Designing a minibinder against a Hymenobacter Hpt domain-containing protein

The target is an Hpt domain-containing protein from Hymenobacter.

Target sequence: MSNTEAWQQEFLLSGIPELQDIAREIGNLQSLLTAPKLDGAAIGQALSMLGSQTTQFAFQAAAEQQADIRAIGDMLLRLGSGLQQ

Starting minibinder: DREIDIFWDSGDDDREEYREFFERLVESLSNDPDARYYEEDDEDGGNRRRIYIFELSDDKAQVVTLAMVENDDGTYTYSLRIRPVDVDDD

Here is the predicted structure of the unmutated complex.
């Protein structure tokens, strides 16, 4: 029973509105993952939103981190798309 | 040095729905044409791990791990890890 938030150190430390949106979506995803019935389509939609937000945030990250952050966002989008099938 | 870990577990009431969701993720990644797929199971039982490698460029890969791990009380913790890695190519 971990409190299953994604690691968000870099996303929350700055007070940036985009990171606050990411944190909100992580909370939504956590809520969906702890429900008595898992809604795969809603979870997929949440992952897609998080992936989009992560990819947009990559432009604001330090240059050496941008590729990693974008790769994470792209994977979240892939998983979201797959679950909404 | 960047990664996302997402965890979910069945709690005291094991639920088929949590395992079915894990299997949907397995199916999605296993059917992805860009993924190299490996299967690792714990020989002692209960644990299952699936590792998918996506080549992003000549020097970058994305490693995605799905895991199902049995807890001491017989319930399961499921996890998804997404980790980009550097690959030296010579």
């Amino acid at each position: 029973m971990s409190n299953t938030e994604a690691w968000q150190q870099e996303f929350l430390l700055s007070g940036i509105p985009e990171l606050q949106d990411i944190a909100r979506e992580i909370g939504n995803l956590q809520s969906l993952l702890t429900a008595p019935k898992l809604d795969g389509a809603a979870i997929g939609q949440a992952l897609s939103m998080l992936g989009s937000q992560t990819t947009q945030f990559a432009f604001q990250a330090a240059a050496e981190q941008q590729a990693d952050i974008r790769a994470i966002g792209d994977m979240l989008l892939r998983l979201g798309s797959g679950l909404q099938q | 040095d960047r990664e996302i870990d997402i965890f979910w577990d069945s709690g005291d009431d094991d639920r088929e729905e949590y395992r079915e969701f894990f299997e949907r993720l397995v199916e999605s990644l296993s059917n992805d044409p860009d993924a190299r797929y490996y299967e690792e199971d714990d020989e002692d039982g209960g644990n299952r791990r699936r590792i998918y490698i996506f080549e992003l460029s000549d020097d970058k890969a994305q490693v995605v791990t799905l895991a199902m791990v049995e807890n001491d009380d017989g319930t399961y913790t499921y996890s998804l890890r997404i980790r980009p890695v550097d690959v030296d190519d010579d």

Every structure here is modelled, and every effect on binding is a computed judgment of that model's interface, not a measurement.

Trial 1. What does L25Y, in the binder's first helix, do to the starting design?

Result: It scores far below the start, which remains the reference, the best design so far and the one each trial builds on. L25 rests against the target's L83, and with tyrosine there the complex cannot be modelled with confidence. A likely reading is that this greasy spot suits a compact aliphatic side chain and has no room for a long ring tipped with a hydroxyl.

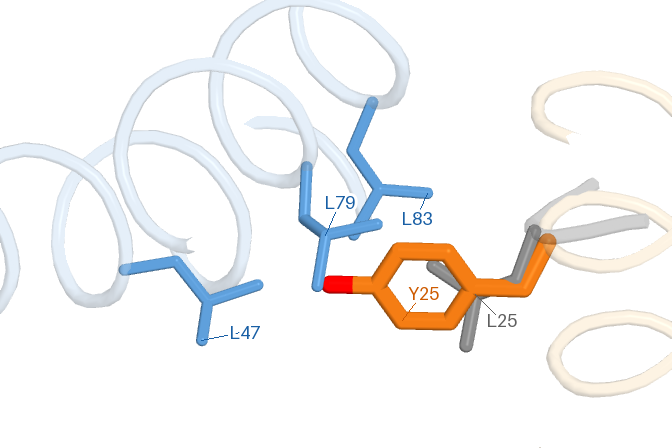
L25Y near target L47, L79 and L83, with the old side chain in gray, the new one in orange and the target's residues in blue. The close-ups each come from a single predicted structure, whose polar contacts are dashed; some don't hold up in repeat predictions, and the text doesn't count them.

Trial 2. How does the binder fare with E3D+D5F+E17W?

Result: The set is predicted to weaken binding greatly and is dropped. In the reference, E3 only grazes target W7 and I72, D5 has no stable partner, and E17 lies against target K37. Trading that glutamate for tryptophan removes a negative charge beside a lysine, which could hurt. But the variant has no reliable pose, and the blame cannot be divided among the three replacements.

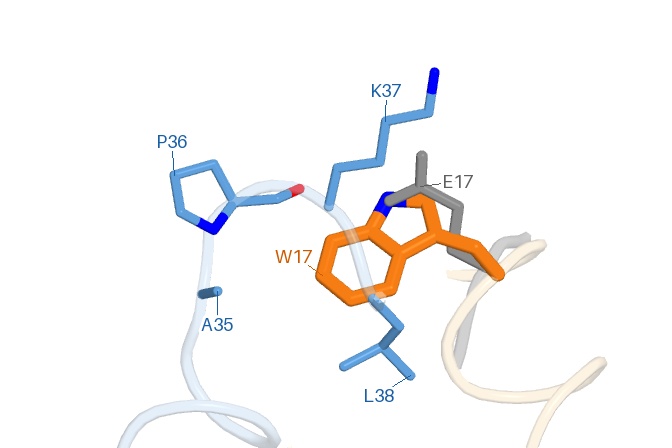
E17W beside target A35, P36, K37 and L38.

Trial 3. What happens with E3R+E17K+Q62R?

Result: This variant lands far below the reference. Q62, on strand 4, normally touches target A71 and hydrogen bonds to its backbone, while E17 neighbors target K37 and E3 contributes little contact. All three become positively charged, and the binder's placement turns uncertain. Repulsion between the new K17 and the target's lysine is one possibility; a poor fit for the longer arginine against A71 is another.

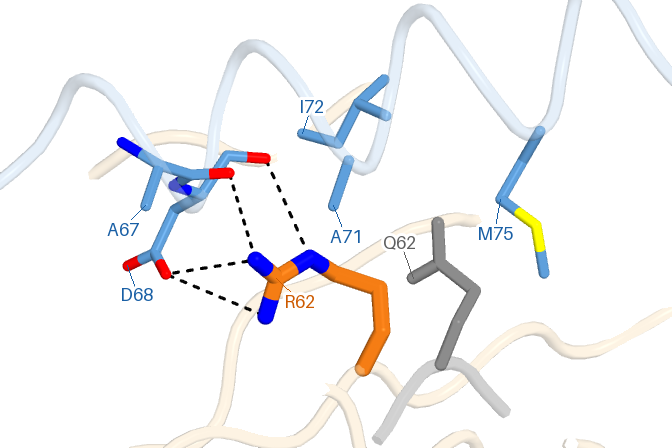
Q62R with target A67, D68, A71, I72 and M75.

Trial 4. What is the effect of I4V+L25G+F54A?

Result: Predicted binding falls sharply, and the reference stays. Each replacement shrinks a hydrophobic side chain that touches the target: I4 meets I72, L25 meets L83, and F54 meets M75 and R78. No trustworthy complex emerges. The binder probably gives up too much nonpolar surface at once, and glycine may also loosen its helix.

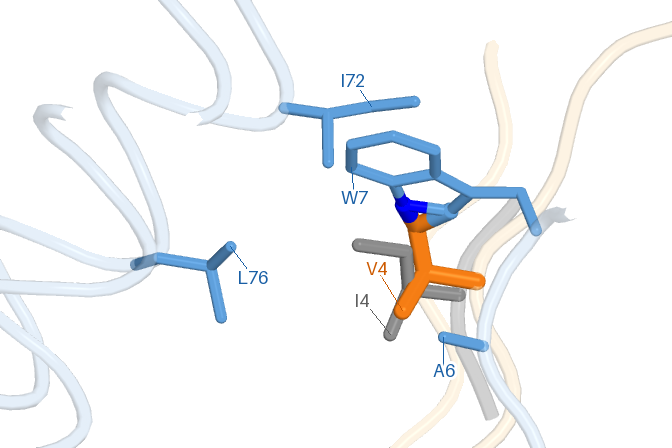
I4V among target A6, W7, I72 and L76.

Trial 5. Where does F7Y+E17K+F21W leave the design?

Result: It scores below the reference and is set aside. The binder's F7 just brushes target S2 and T4, but F21 nestles among target L33, L38, I43 and L83. Tryptophan may be too large for that cluster, and K17 again puts a positive charge near target K37. With no dependable pose for the variant, neither explanation can be singled out.

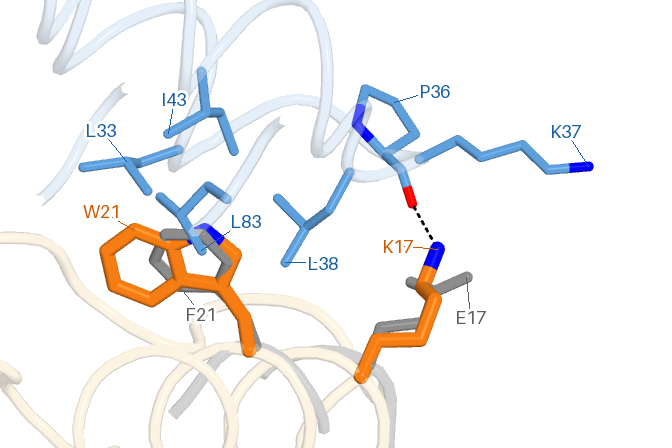
F21W and E17K with target L33, P36, K37, L38, I43 and L83.

Trial 6. How does L29F+F54V+I82D compare with the reference?

Result: It scores far lower and is not kept. The binder's L29 sits against target L79, F54 against M75 and R78, and I82, on strand 5, against I72, M75 and L76. The variant finds no convincing position on the target. Aspartate at 82 is the natural suspect, because burying a charge among three nonpolar residues is costly, though the two changes in size could matter too.

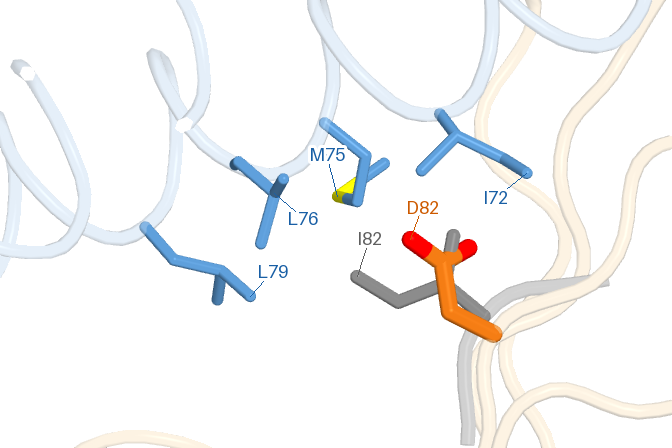
I82D, laid onto the reference pose, with target I72, M75, L76 and L79.

Trial 7. What does I4L do on its own, in the binder's first strand?

Result: It is predicted to strengthen binding greatly, and it becomes the new reference. Isoleucine touched only target I72, whereas leucine reaches T4, W7, I72 and L76. Its neighbors engage too: the backbones of binder E3 and D5 now hydrogen bond to target N3, and binder F7 settles against target S2.

Leucine and isoleucine have the same atoms, but leucine branches one carbon farther from the backbone. That shape seems to fill the space by target W7 and L76 better, and may help seat the target's N-terminal segment along the binder's strand.

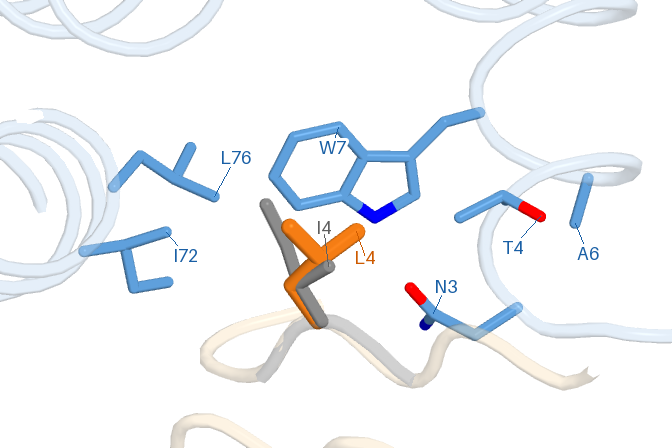
I4L surrounded by target N3, T4, A6, W7, I72 and L76.

Trial 8. With L4 in place, what comes of E3I+D34E+K60A?

Result: The combination scores far below the new reference. There, the backbone of E3 bonds to target N3, D34 forms a salt bridge with target R78, and K60 forms one with target D68. Alanine cannot make that last pairing, and glutamate keeps the charge at 34 but moves it outward. Disturbing both bridges may be the problem, although the variant's pose is too uncertain to show it.

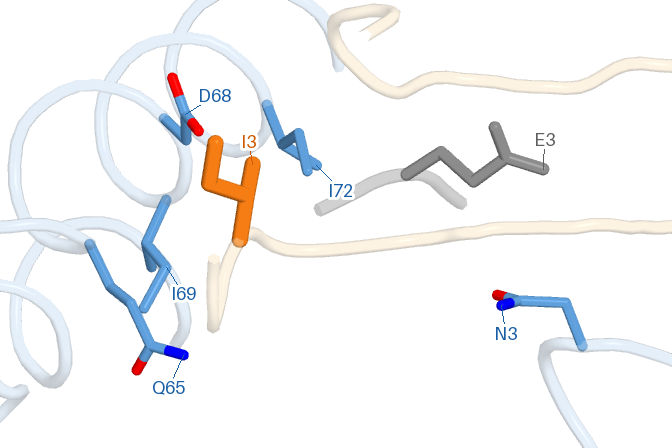
E3I, laid onto the reference pose, with target N3, Q65, D68, I69 and I72.

Trial 9. What about L4Q+Y18I+F54Q?

Result: A large loss of binding is predicted, so the reference is unchanged. Polar glutamines replace both L4, with its contacts to target T4, W7, I72 and L76, and F54, which covers M75 and R78. Y18 leans on target L38 and hydrogen bonds to the backbone of L33 and A35, which an isoleucine side chain cannot do. The variant cannot be placed reliably, plausibly because three separate footholds change character together.

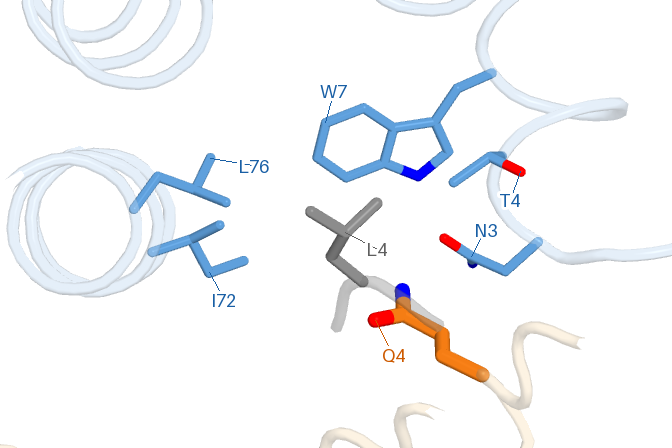
L4Q, laid onto the reference pose, with target N3, T4, W7, I72 and L76.

Trial 10. How does the design respond to R2Q+D5T+E17Y?

Result: It ends up far below the reference and is discarded. Q2 keeps the arginine's contact with target D68 and adds I69. T5, however, loses the backbone hydrogen bonds that D5 made with target N3 and T4, and only skims T4. Y17 still lies against target K37 and L38 but lacks the glutamate's bond to the L38 backbone, and binder F21 slips away from L38 and G40. The interface appears to loosen in two places, which the added contact does not offset.

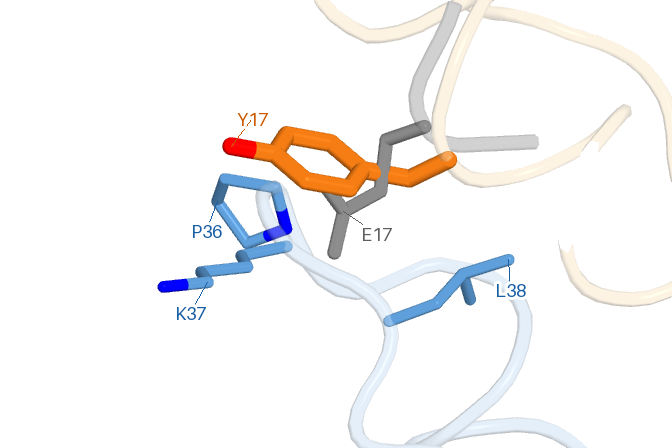
E17Y next to target P36, K37 and L38.

Trial 11. What follows from W8V+F21I+V64F?

Result: These replacements are predicted to weaken binding by a wide margin. W8 covers target L33, F21 spans L33, L38, G40, I43 and L83, and V64 touches M75. Two rings are removed and one is added where a small side chain sat, leaving no credible model of the complex. All the new residues are hydrophobic, which suggests that size and shape matter here as well as greasiness.

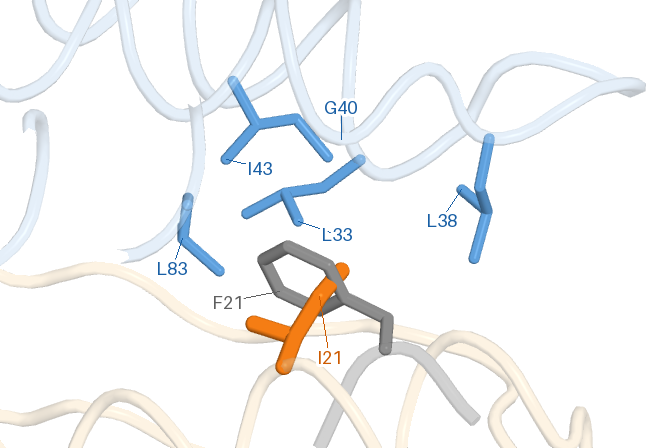
F21I with target L33, L38, G40, I43 and L83.

Trial 12. What does the single replacement L4V do?

Result: Valine scores far below leucine, so L4 stays. V4 still touches target W7 and I72 but no longer reaches T4 or L76. The backbone bonds from binder E3 and D5 to target N3 disappear, as does the bond from Y18 to the backbone of target L33. Like the original isoleucine, valine branches right next to the backbone and misses L76, supporting the idea that this site needs leucine's bulk farther out.

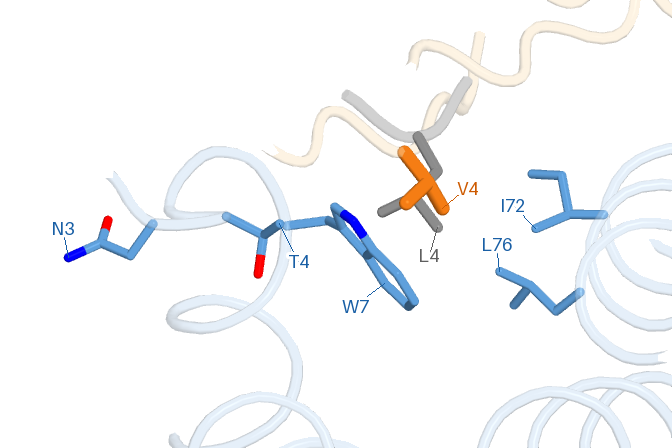
L4V among target N3, T4, W7, I72 and L76.

Trial 13. How does E3L+R24K+P84D turn out?

Result: The trio falls well short, scoring far below the reference. E3 has its backbone bond to target N3, R24 touches target L83 and bonds to its backbone, and P84 rests on target D68, A71 and I72. Aspartate at 84 would bring a negative charge up to D68 and strip away a nonpolar contact. That is a reasonable guess at the cause, but the variant offers no firm pose to check it against.

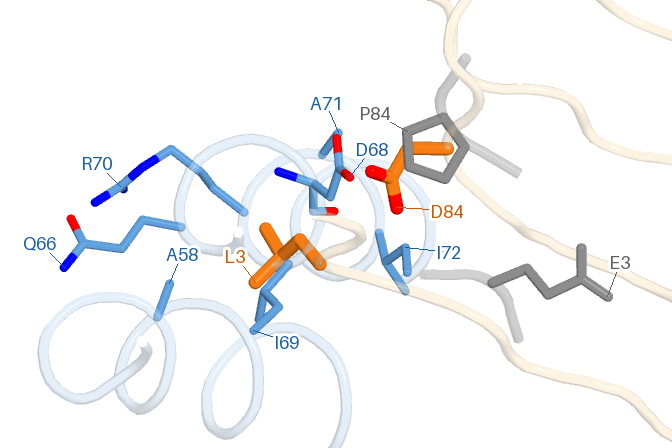
E3L and P84D, laid onto the reference pose, with target residues including D68, I69, A71 and I72.

Trial 14. What changes with F7M+D14Y+Y18D?

Result: Predicted binding weakens, and the reference holds. M7 gives up the contact with target S2 and merely grazes Q30, while Y14 finds no lasting partner where D14 brushed target P36. D18 loses the tyrosine's bonds to the backbone of target L33 and A35 and scarcely reaches L38. The bonds from binder E3 and D5 to target N3 go as well. Aspartate is probably too short for position 18, and it cannot donate a hydrogen bond to a backbone carbonyl.

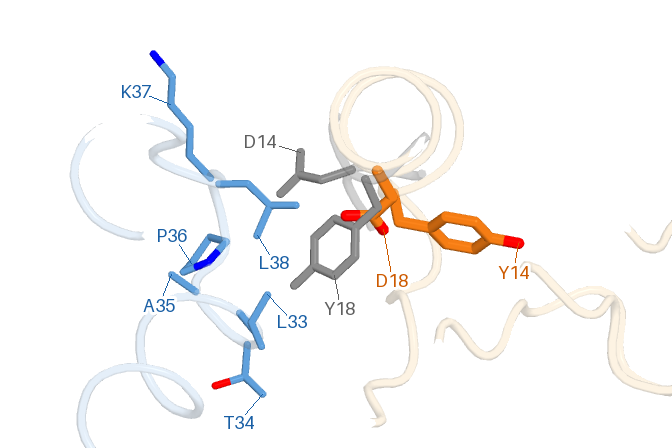
Y18D and D14Y along target L33, T34, A35, P36, K37 and L38.

Trial 15. What is the outcome of R2L+E3Q+Y18K?

Result: The set scores above the reference and takes its place. R2 touched only target D68, whereas L2 meets D68, I69 and I72. Q3 keeps the backbone bond to target N3 and adds one to W7. K18 gives up the bond to target A35 but still bonds to the L33 backbone and lies against L38. Binder F21 loses its contact with target G40.

Leucine plausibly extends the hydrophobic patch beside L4, while lysine has the length and the hydrogen bond donor to do part of tyrosine's job. The gain belongs to the three together.

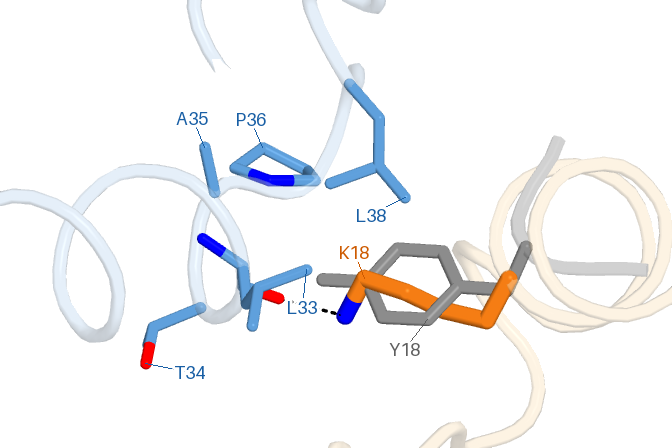
Y18K beside target L33, T34, A35, P36 and L38.

Trial 16. How does S28I+R36T+K60R perform on this background?

Result: It is predicted to strengthen binding, and all three replacements join the reference. S28 hardly reached target G82, but I28 presses against G82 and L83. R60 preserves the salt bridge with target D68, and position 36 has no steady contact before or after.

Other contacts shift. Binder L2 trades target D68 for Q65, R24 moves its hydrogen bond from the backbone of L83 to that of G82, L56 gains A71, and K18 loses its bond to L33. Extra nonpolar cover from I28 is the most visible explanation, though it is not tested alone.

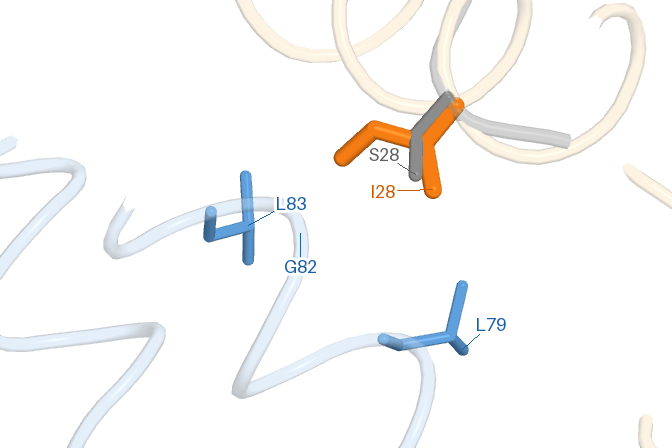
S28I with target L79, G82 and L83.

Trial 17. What does E17S do by itself?

Result: It scores about level with the reference, which keeps E17. Serine retains the contact with target K37 and the hydrogen bond to the L38 backbone. It loses the packing against L38, while binder R24 gains a contact with target L83. In this design, then, the negative charge at 17 seems dispensable, a caution against blaming its loss for the earlier results at this position.

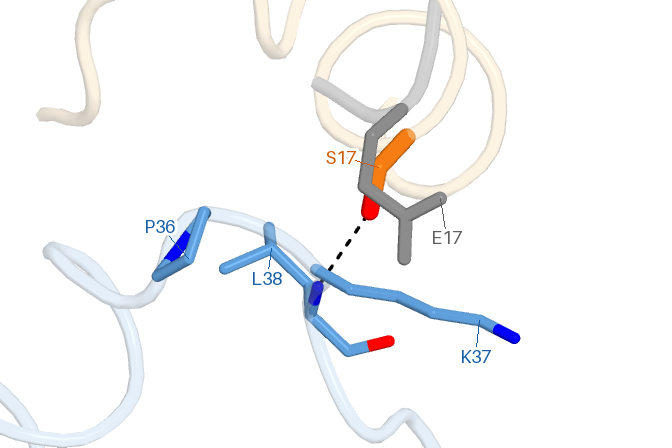
E17S next to target P36, K37 and L38.

The best design overall is the one from trial 16. It carries R2L+E3Q+I4L+Y18K+S28I+R36T+K60R, scores far above the start, and has a confidently predicted interface.

Final sequence: DLQLDIFWDSGDDDREEKREFFERLVEILSNDPDATYYEEDDEDGGNRRRIYIFELSDDRAQVVTLAMVENDDGTYTYSLRIRPVDVDDD

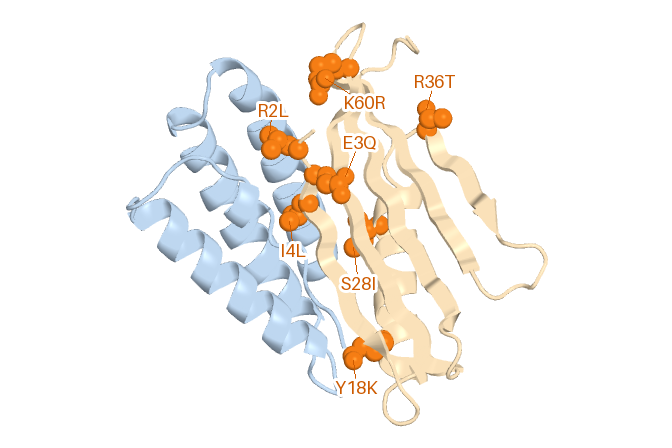
The whole final complex, with the target in pale blue, the binder in pale orange and the side chains that differ from the start as orange spheres.

For this target, the predictions favor a broad, closely fitted hydrophobic face. The clearest preference is leucine at binder position 4, against target W7, I72 and L76, where both isoleucine and valine score far lower. From the binder's helix, F21 fits among target L33, L38, I43 and L83, L25 and I28 cover L83, and L29 meets L79. From its sheet, I6 and W8 meet target L29 and L33, F54, V64 and I82 gather around M75, and L80 touches L79. L2 and P84 extend this surface to target I69 and I72. Most of these positions were changed only in groups or not at all, so their individual preferences are less certain.

Around that face, the favored design keeps acidic D32 and D34 by target R78, a positive side chain at 60 by D68, and hydrogen bonds from E17, R24 and Q62 to the target's backbone. Position 17 accepts serine as well as glutamate, and position 18 appears to suit a long side chain that reaches target L38.

The predictions argue against tyrosine at 25 and, more tentatively, against resizing F21, shrinking F54, or putting polar or charged residues at 4, 54, 82 and 84. They favor keeping the nonpolar contacts and salt bridges in place, then refining side-chain shape to fill the gaps beside them.